Designing a minibinder against a bacterial AP2/ERF domain-containing protein

An arginine stood out on one strand of the target, a bacterial AP2/ERF domain-containing protein, where it met an acidic side chain from each of two helices of a 64-residue minibinder. Every structure described here was computed rather than measured, as was every judgment that binding rose, fell or held steady.

Target sequence: MAIKSKKTKTKTASTAKANRERKEKKILLEKHKDIARIDQESKRTHGWYVRVRFKGTTHSKFFSDGKCGGRYSSLLAALAWRNEIEATLGKIRTDKHIVTVSHTTTGVVGVRFNEKLHRYEVSWVDSQGKQGKTSVSIVKHGKQIALAKACQIRKEKEAERLVA

Starting binder sequence: QPSEKEIEDYYKEFLEFAKILNGGEADPDSPSDEDLQAFMAQLKDEMDDDEFVDLFYSIQRRIQ

Predicted complex (target, then binder):
């Protein structure tokens, strides 16, 4: 009886720790409005950059992982500061008004979903600095294949810019 | 499509961003293309693709 109760408490504590770590990892991977993750190994710069724009003015602050005691702690500080500056400015969070429509519909830079025209739109900058554009039809390829093709085009164009 | 004033304002913001990433100090080799890529990644949701690409080049030209 006593031995089983200690085993049960140990399992419960281990499960609670695992759940806490899973929740923290989820929050770290989520996109947070006006907060960007910065990881520049060459400069040993790791942290969260808050950039809130309101009425033509930009309010920004950087929260270093080292100064804040870790990646999760710095994110919490960035979130708190963003919320405080929004409240001070009187800025209404637009991401809450359109939460059912993701701003990151594809999650890939230079690849945009156009629901009205039923296509993915791809944009890039070529090695000569010129704008490039193309699209991939969802009607022709289906949504999953069209997205994969659009992402591949973007990756190829970016590679071409960096090599030439 | 960004105006010349808008480009200048973004460029000033980018310079401050790059300075912050270098520990608050001006770096003779900064800003870099890596700094520009990190800065521009934050603007994805604020402008359309044409404005994004135009701004990227406008800043890159000024740092070279």
């Amino acid at each position: 009886m006593a031995i089983k109760s200690k085993k049960t408490k140990t399992k419960t504590a281990s499960t609670a720790k695992a759940n806490r770590e899973r929740k923290e990892k989820k929050i770290l991977l989520e996109k947070h409005k006006d907060i960007a993750r910065i990881d520049q190994e060459s400069k040993r710069t790791h942290g969260w950059y808050v950039r809130v724009r309101f009425k033509g003015t930009t309010h920004s602050k950087f929260f270093s992982d080292g100064k804040c005691g870790g990646r999760y702690s710095s994110l919490l500080a960035a979130l708190a500061w963003r919320n405080e500056i929004e409240a001070t400015l009187g800025k209404i969070r637009t991401d809450k008004h359109i939460v059912t429509v993701s701003h990151t519909t594809t999650g890939v830079v230079g690849v945009r979903f156009n629901e009205k025209l039923h296509r993915y739109e791809v944009s890039w900058v070529d090695s000569q600095g010129k704008q490039g554009k193309t699209s991939v039809s969802i009607v022709k390829h289906g949504k999953q294949i069209a997205l994969a093709k659009a992402c591949q085009i973007r990756k190829e164009k970016e590679a071409e810019r960096l090599v030439a | 499509q960004p105006s010349e004033k808008e480009i200048e304002d973004y460029y000033k913001e980018f310079l401050e961003f790059a300075k912050i990433l270098n520990g608050g100090e001006a770096d003779p080799d900064s800003p870099s293309d890596e700094d520009l890529q990190a800065f521009m990644a934050q603007l994805k949701d604020e402008m359309d693709d044409d404005e994004f690409v135009d701004l990227f080049y406008s800043i890159q030209r000024r740092i070279q």

That arginine, Arg51, formed salt bridges with Glu13 on the binder's first helix and Glu46 on its second. Further along the first helix, Phe17, Ile20 and Leu21 lay against a hydrophobic surface made by target Ile38, Tyr49 and Phe62. On the second helix, Glu34 and Asp35 met a polar patch at target Gln40, Ser42 and Lys43. All replacements were made in the binder, and each mutant was built from the best design so far and compared with it.

1. Ile20 to Gln replaced a first-helix residue that had rested against target Phe62. Predicted affinity for the target improved, and the replacement was kept. Gln20 hydrogen-bonded to the backbone of target Ser60 and Phe62 and lay against Lys61, although binder Leu21 and Asn22 lost their hydrogen bonds to the target. An amide can both donate and accept hydrogen bonds, which probably suited this exposed strand backbone better than a hydrocarbon did.

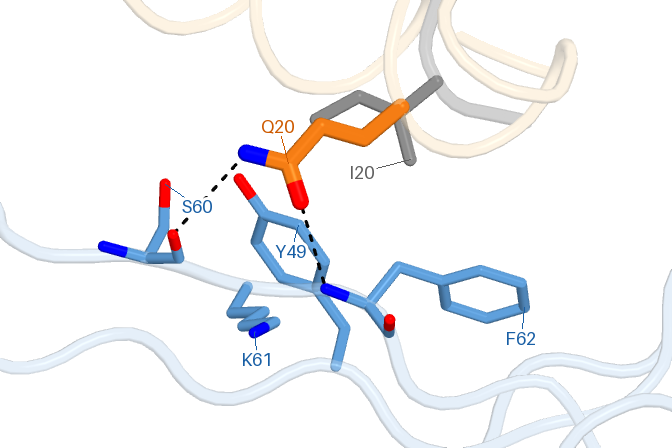
Ile20 to Gln, with the old side chain in gray, the new one in orange, and target Tyr49, Ser60, Lys61 and Phe62 in blue. Each close-up shows one of several predicted models, with close polar atoms joined by dashes; only those that persist from model to model count as bonds in the text.

2. Glu34 to His and Asp45 to Tyr were made together on the second helix. Glu34 had touched target Gln40 and hydrogen-bonded to Ser42, while Asp45 had formed a salt bridge with target Lys31. The computed effect on affinity was detrimental, and both were discarded. His34 made only a backbone hydrogen bond to target Gln40, and Tyr45 found no lasting partner. Either replacement could have been responsible.

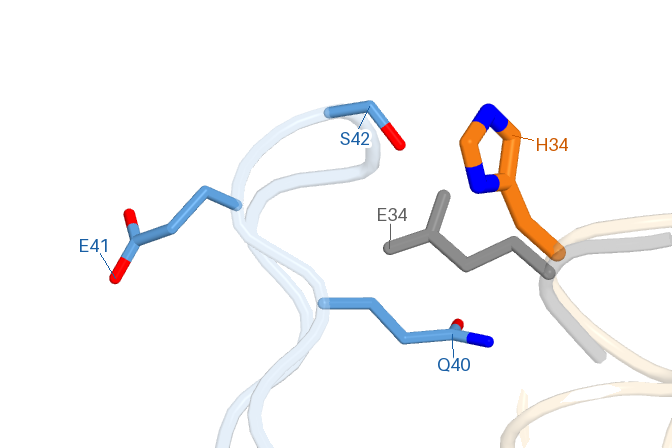
Glu34 to His, with target Gln40, Glu41 and Ser42.

3. Asp35 to Tyr removed a second-helix carboxylate that had hydrogen-bonded to target Gln40 and formed a salt bridge with Lys43. The mutant was expected to bind less tightly than the best design so far, so Asp35 stayed. The ring leaned on the same two residues without either polar bond, apparently a poor exchange in this design.

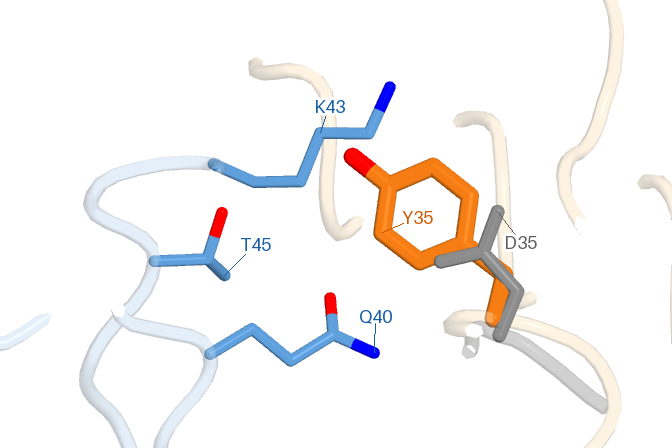
Asp35 to Tyr, with target Gln40, Lys43 and Thr45.

4. Glu46 to Asp shortened the second-helix acid paired with target Arg51. It was predicted to make little difference and was not adopted. Asp46 kept the salt bridge, while binder Leu43 came against target Arg51 and binder Gln42 left target Ala36. Either length of side chain seemed able to deliver the charge.

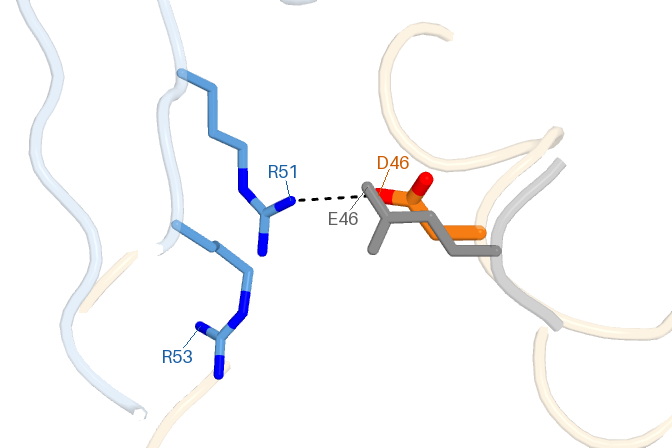
Glu46 to Asp, with target Arg51 and Arg53.

5. Glu13 to Tyr replaced a first-helix residue that had formed salt bridges with target Arg51 and Arg53, and had both touched and hydrogen-bonded to Thr58. Predicted affinity worsened sharply, and the mutant was rejected. It could not be placed reliably on the target, so its contacts were unknown. A bulky, neutral ring was presumably no substitute for a carboxylate beside two arginines.

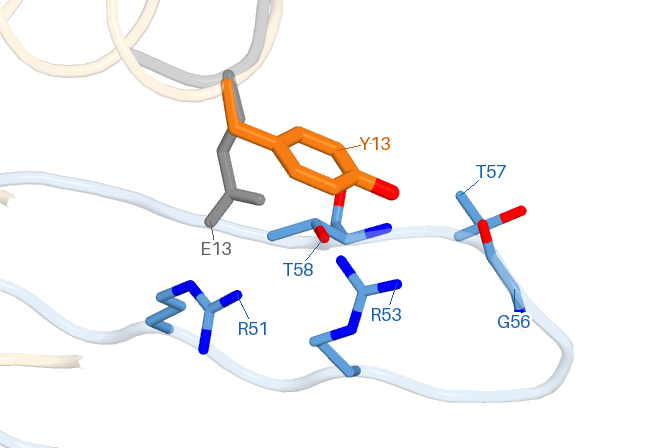
Glu13 to Tyr, laid onto the earlier design's pose, with target Arg51, Arg53 and Thr58.

6. Gln42 to Val changed a second-helix residue that had lain against target Ala36 and Tyr49. The modelled effect on affinity was beneficial, and Val42 was carried forward. It touched target Tyr49 and Arg51, and its neighbour Leu43 also settled against that arginine. A compact hydrophobic group probably fitted the ring and the arginine's hydrocarbon stem well enough to outweigh the losses: Glu13 gave up its salt bridge to target Arg53, and Gln20 its contacts with target Ser60 and Lys61.

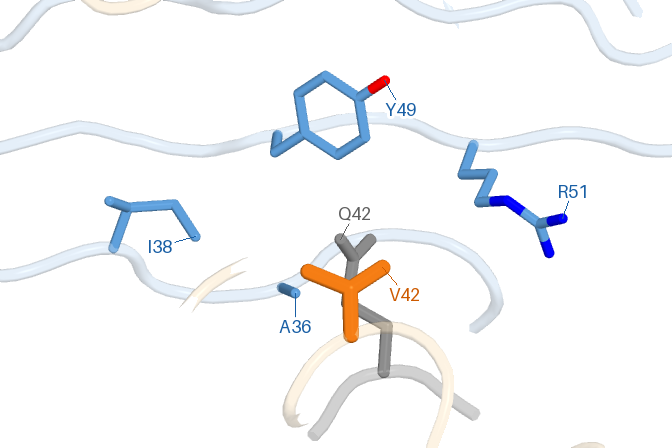
Gln42 to Val, with target Ala36, Ile38, Tyr49 and Arg51.

7. Asp35 to Tyr was tried again, now alongside Val42, where the aspartate had still been bonded to target Gln40 and Lys43. This mutant was expected to bind about as well as the best design so far, which remained unchanged. Tyr35 again traded both polar bonds for packing. The contacts did not explain why the same exchange had cost more in mutant 3.

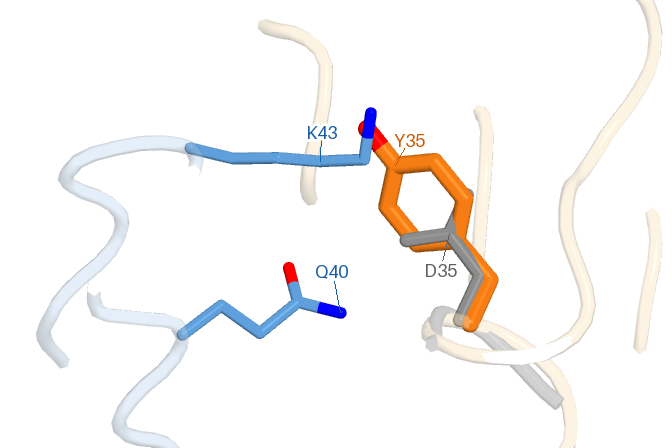
Asp35 to Tyr, with target Gln40 and Lys43.

8. Leu43 to Trp enlarged a second-helix side chain that had rested on target Arg51. It was predicted to be a severe setback and was dropped. Trp43 still touched the arginine, and binder Glu34 and Val42 even gained contacts with target Gln40 and Ala36, respectively. The indole may have been too bulky for this position, although the contacts themselves revealed no cause.

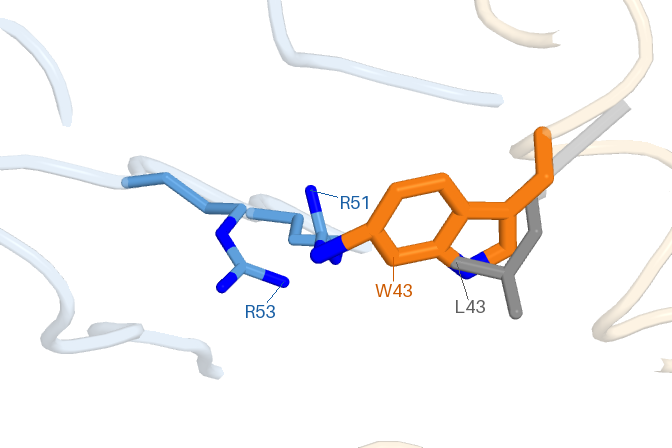
Leu43 to Trp, with target Arg51 and Arg53.

9. Asp45 to Glu lengthened the second-helix acid that had paired with target Lys31. Computed affinity was maintained, and Asp45 was left in place. Glu45 made no persistent contact with the target, which suggested that the lost salt bridge had contributed little.

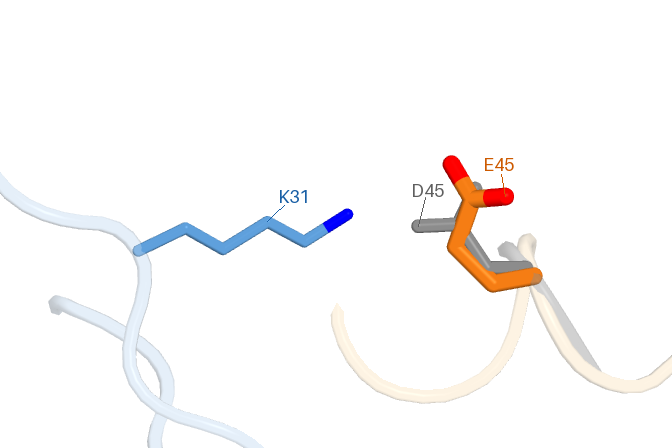
Asp45 to Glu, with target Lys31.

10. Glu13 to Asp and Leu21 to Phe were combined on the first helix. Glu13 had paired with target Arg51 and touched Thr58, and Leu21 had nestled among target Ile38, Thr45 and Phe62. The predicted effect on affinity was strongly detrimental, and neither was kept. The binder shifted on the target, yet Phe21 retained the leucine's partners, and Asp13 added a salt bridge to target Arg53 and a hydrogen bond to Thr58. The contacts neither explained the loss nor singled out one replacement.

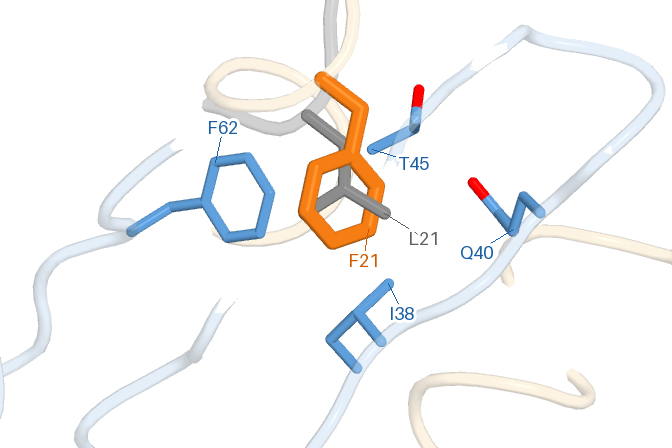
Leu21 to Phe, with the old binder laid onto the new pose beside target Ile38, Gln40, Thr45 and Phe62.

11. Leu21 to Met and Leu43 to Ala altered both helices. The first leucine had touched target Ile38, Thr45 and Phe62, and the second target Arg51. The mutant was expected to bind less tightly than the best design so far and was set aside. Met21 kept target Phe62 and made a backbone hydrogen bond to Thr45 but lost Ile38, while Ala43 scarcely reached the arginine. Thinner packing at either site may have outweighed new contacts made by binder Tyr10, Asn22 and Glu46.

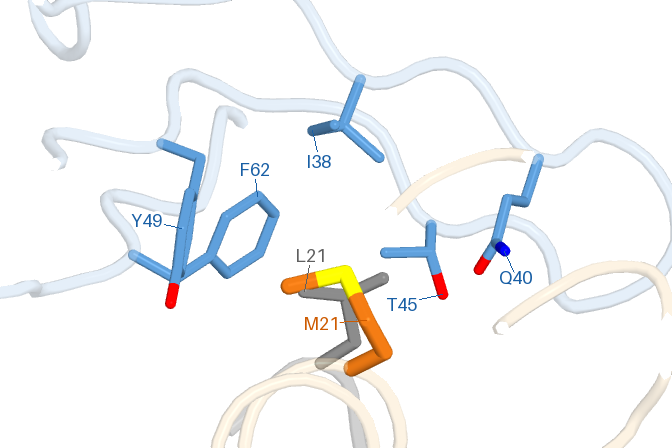
Leu21 to Met, with target Ile38, Gln40, Thr45, Tyr49 and Phe62.

12. Tyr10 to Glu, on the first helix, and Leu43 to Asp placed two acids near target Arg51, which the tyrosine had only grazed and the leucine had pressed against. The pair was predicted to be a major setback and was rejected. No dependable binding arrangement emerged. Lost hydrophobic surface or repulsion among the binder's acids might have been responsible, but the two replacements could not be judged separately.

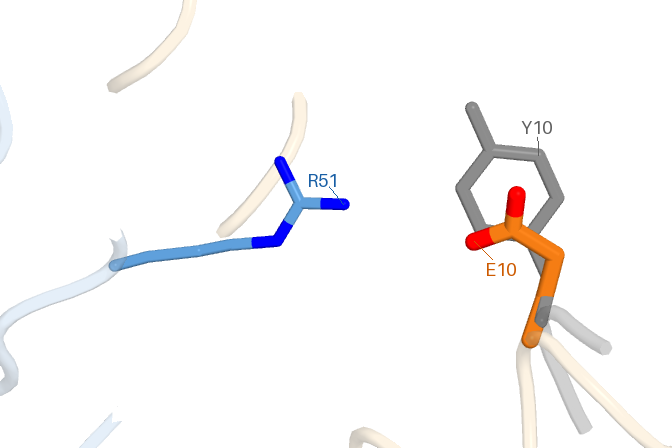
Tyr10 to Glu, laid onto the earlier design's pose, with target Arg51.

13. Leu43 to Ile and Glu46 to Asp changed two partners of target Arg51, the first a packing contact and the second a salt bridge. Modelled affinity improved, and both were carried forward. Ile43 still lay on that arginine, Asp46 paired with both target Arg51 and Arg53, and binder Gln20 regained target Lys61. Asp46 alone had been neutral in mutant 4, before Val42 was present, so the gain may have come from the isoleucine, from the aspartate's new surroundings, or from both.

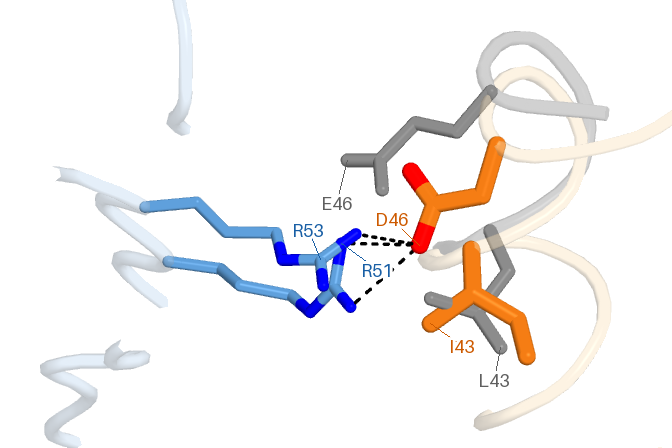
Leu43 to Ile and Glu46 to Asp, with target Arg51 and Arg53.

14. Glu13 to Lys reversed the charge of a residue that had paired with target Arg51 and touched Thr58. The expected effect on affinity was severely detrimental, so Glu13 stayed. The binder moved, and Lys13 made only a hydrogen bond to target Thr58. The target's arginines probably repelled the amine, and this result, like mutant 5, pointed to a need for negative charge here.

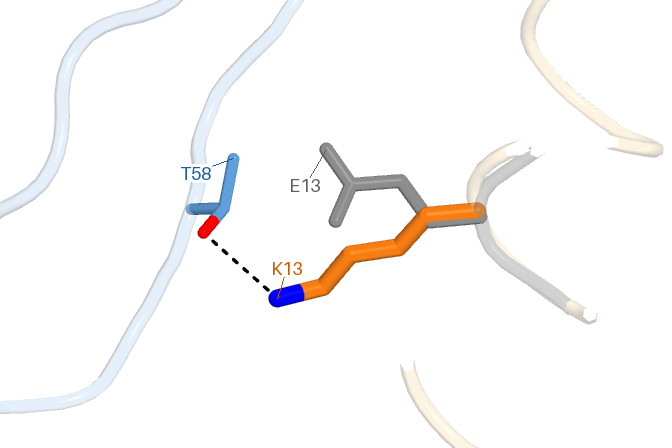
Glu13 to Lys, with the old binder laid onto the new pose beside target Thr58.

15. Phe17 to Ser removed a first-helix ring that had lain against target Ile38 and Tyr49. The mutant was predicted to bind far less tightly than the best design so far and was discarded. Ser17 reached only the tyrosine, and new contacts by binder Glu13 and Asn22 did not compensate. The small polar side chain probably left much of the hydrophobic surface uncovered.

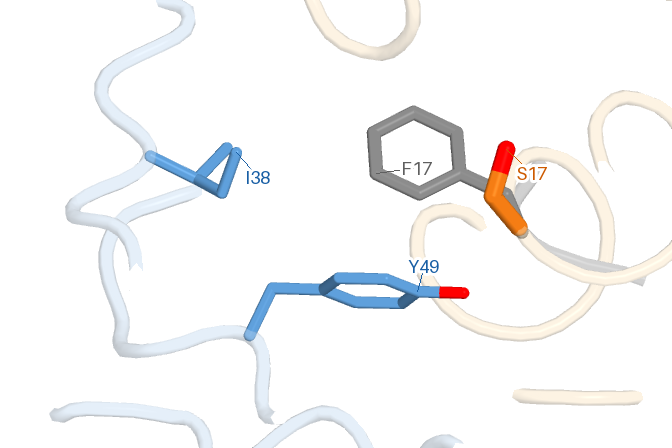
Phe17 to Ser, with target Ile38 and Tyr49.

16. Glu34 to Gln neutralized a residue that had touched target Gln40 and hydrogen-bonded to Ser42. The prediction was neither a gain nor a loss, and Glu34 was retained. Gln34 made the same contacts, suggesting that reach and hydrogen bonding mattered more here than charge.

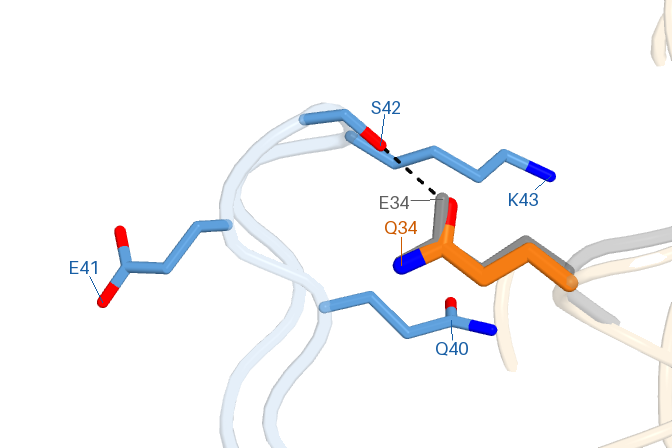
Glu34 to Gln, with target Gln40, Glu41, Ser42 and Lys43.

17. Leu21 to Phe was made on its own, at the position lying among target Ile38, Thr45 and Phe62. Predicted affinity worsened greatly, and the leucine stayed. Phe21 touched the same residues, while binder Gln20 shifted its packing from target Lys61 to Phe62 and binder Tyr10 hydrogen-bonded to target Arg53. The contacts gave no clear cause, but the larger, rigid ring may have fitted poorly. It might also have accounted for mutant 10, leaving the effect of Asp13 unresolved.

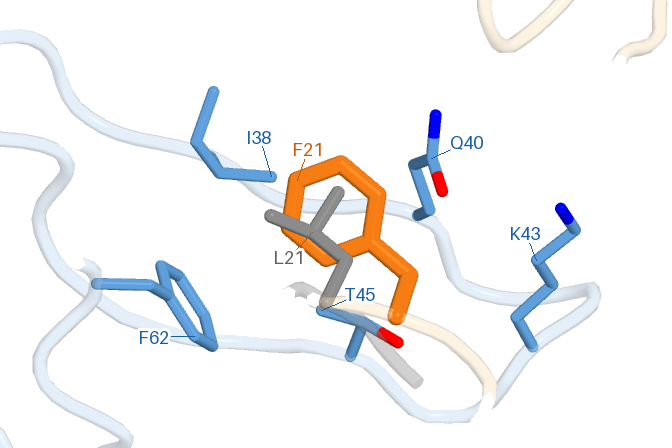
Leu21 to Phe, with target Ile38, Gln40, Lys43, Thr45 and Phe62.

18. Gln20 to Ile and Ile43 to Leu restored two starting residues. Gln20 had bonded to the backbone of target Ser60 and Phe62 and touched Lys61, and Ile43 had rested on target Arg51. The computed effect on affinity was detrimental, and neither was kept. Ile20 touched only target Phe62, and Leu43 stayed on the arginine. Binder Asp46 lost target Arg53, although binder Asp45 paired with target Lys31. Losing the backbone hydrogen bonds probably mattered, given mutant 1, but Leu43 may have contributed.

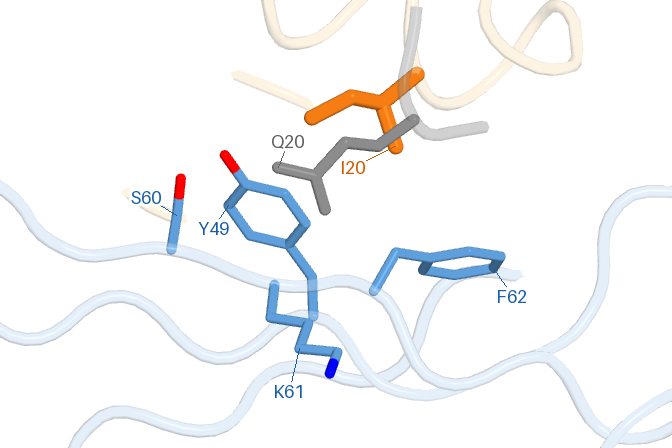
Gln20 to Ile, with target Tyr49, Ser60, Lys61 and Phe62.

19. Asp46 to His replaced the acid that had bridged target Arg51 and Arg53. The mutant was expected to bind less tightly than the best design so far, so Asp46 remained. His46 only brushed target Arg51 and formed neither salt bridge. A largely neutral ring presumably offered little to two positive charges.

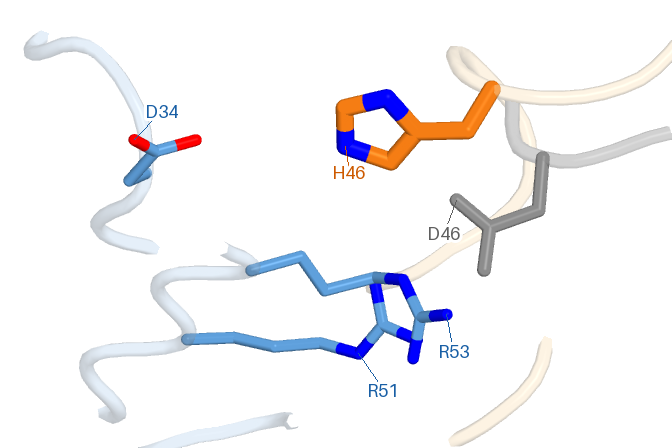
Asp46 to His, with target Asp34, Arg51 and Arg53.

The best design overall was mutant 13, which carried Ile20 to Gln, Gln42 to Val, Leu43 to Ile and Glu46 to Asp. It was predicted to bind far better than the starting design, and its interface was modelled with confidence.

Final binder sequence: QPSEKEIEDYYKEFLEFAKQLNGGEADPDSPSDEDLQAFMAVIKDDMDDDEFVDLFYSIQRRIQ

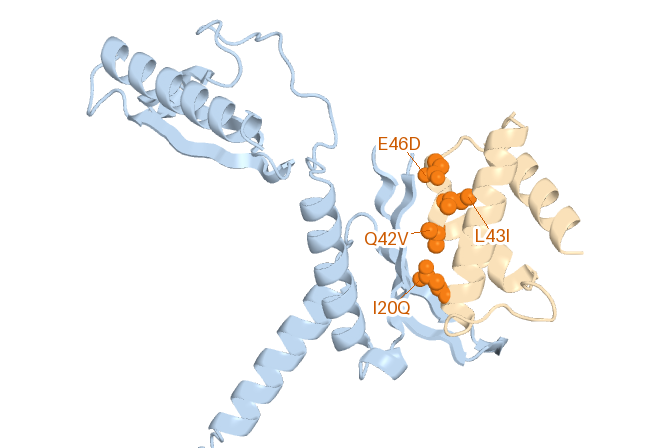
The final complex, with the target in pale blue, the binder in pale orange, and side chains that differ from the start as orange spheres.

The predictions favored a binder that offered target Arg51 both negative charge and hydrophobic packing. Glu13 and Asp46 supplied the charge, with the latter also reaching target Arg53, and the compact, branched Val42 and Ile43 supplied the packing. On the surface formed by target Ile38, Tyr49 and Phe62, the preference was for an aromatic ring at binder position 17 and leucine at 21. At position 20, an amide able to bond to the target's strand backbone was favored over a hydrocarbon.

Other binder positions appeared more tolerant: 34 accepted an acid or an amide, the salt bridge at 45 seemed dispensable, and 35 accepted tyrosine in one of two settings, leaving aspartate the safer choice. The predictions argued against removing the negative charge at 13 or 46, putting a small polar residue at 17, placing large rings at 21 or 43, and adding acids at 10 and 43 together.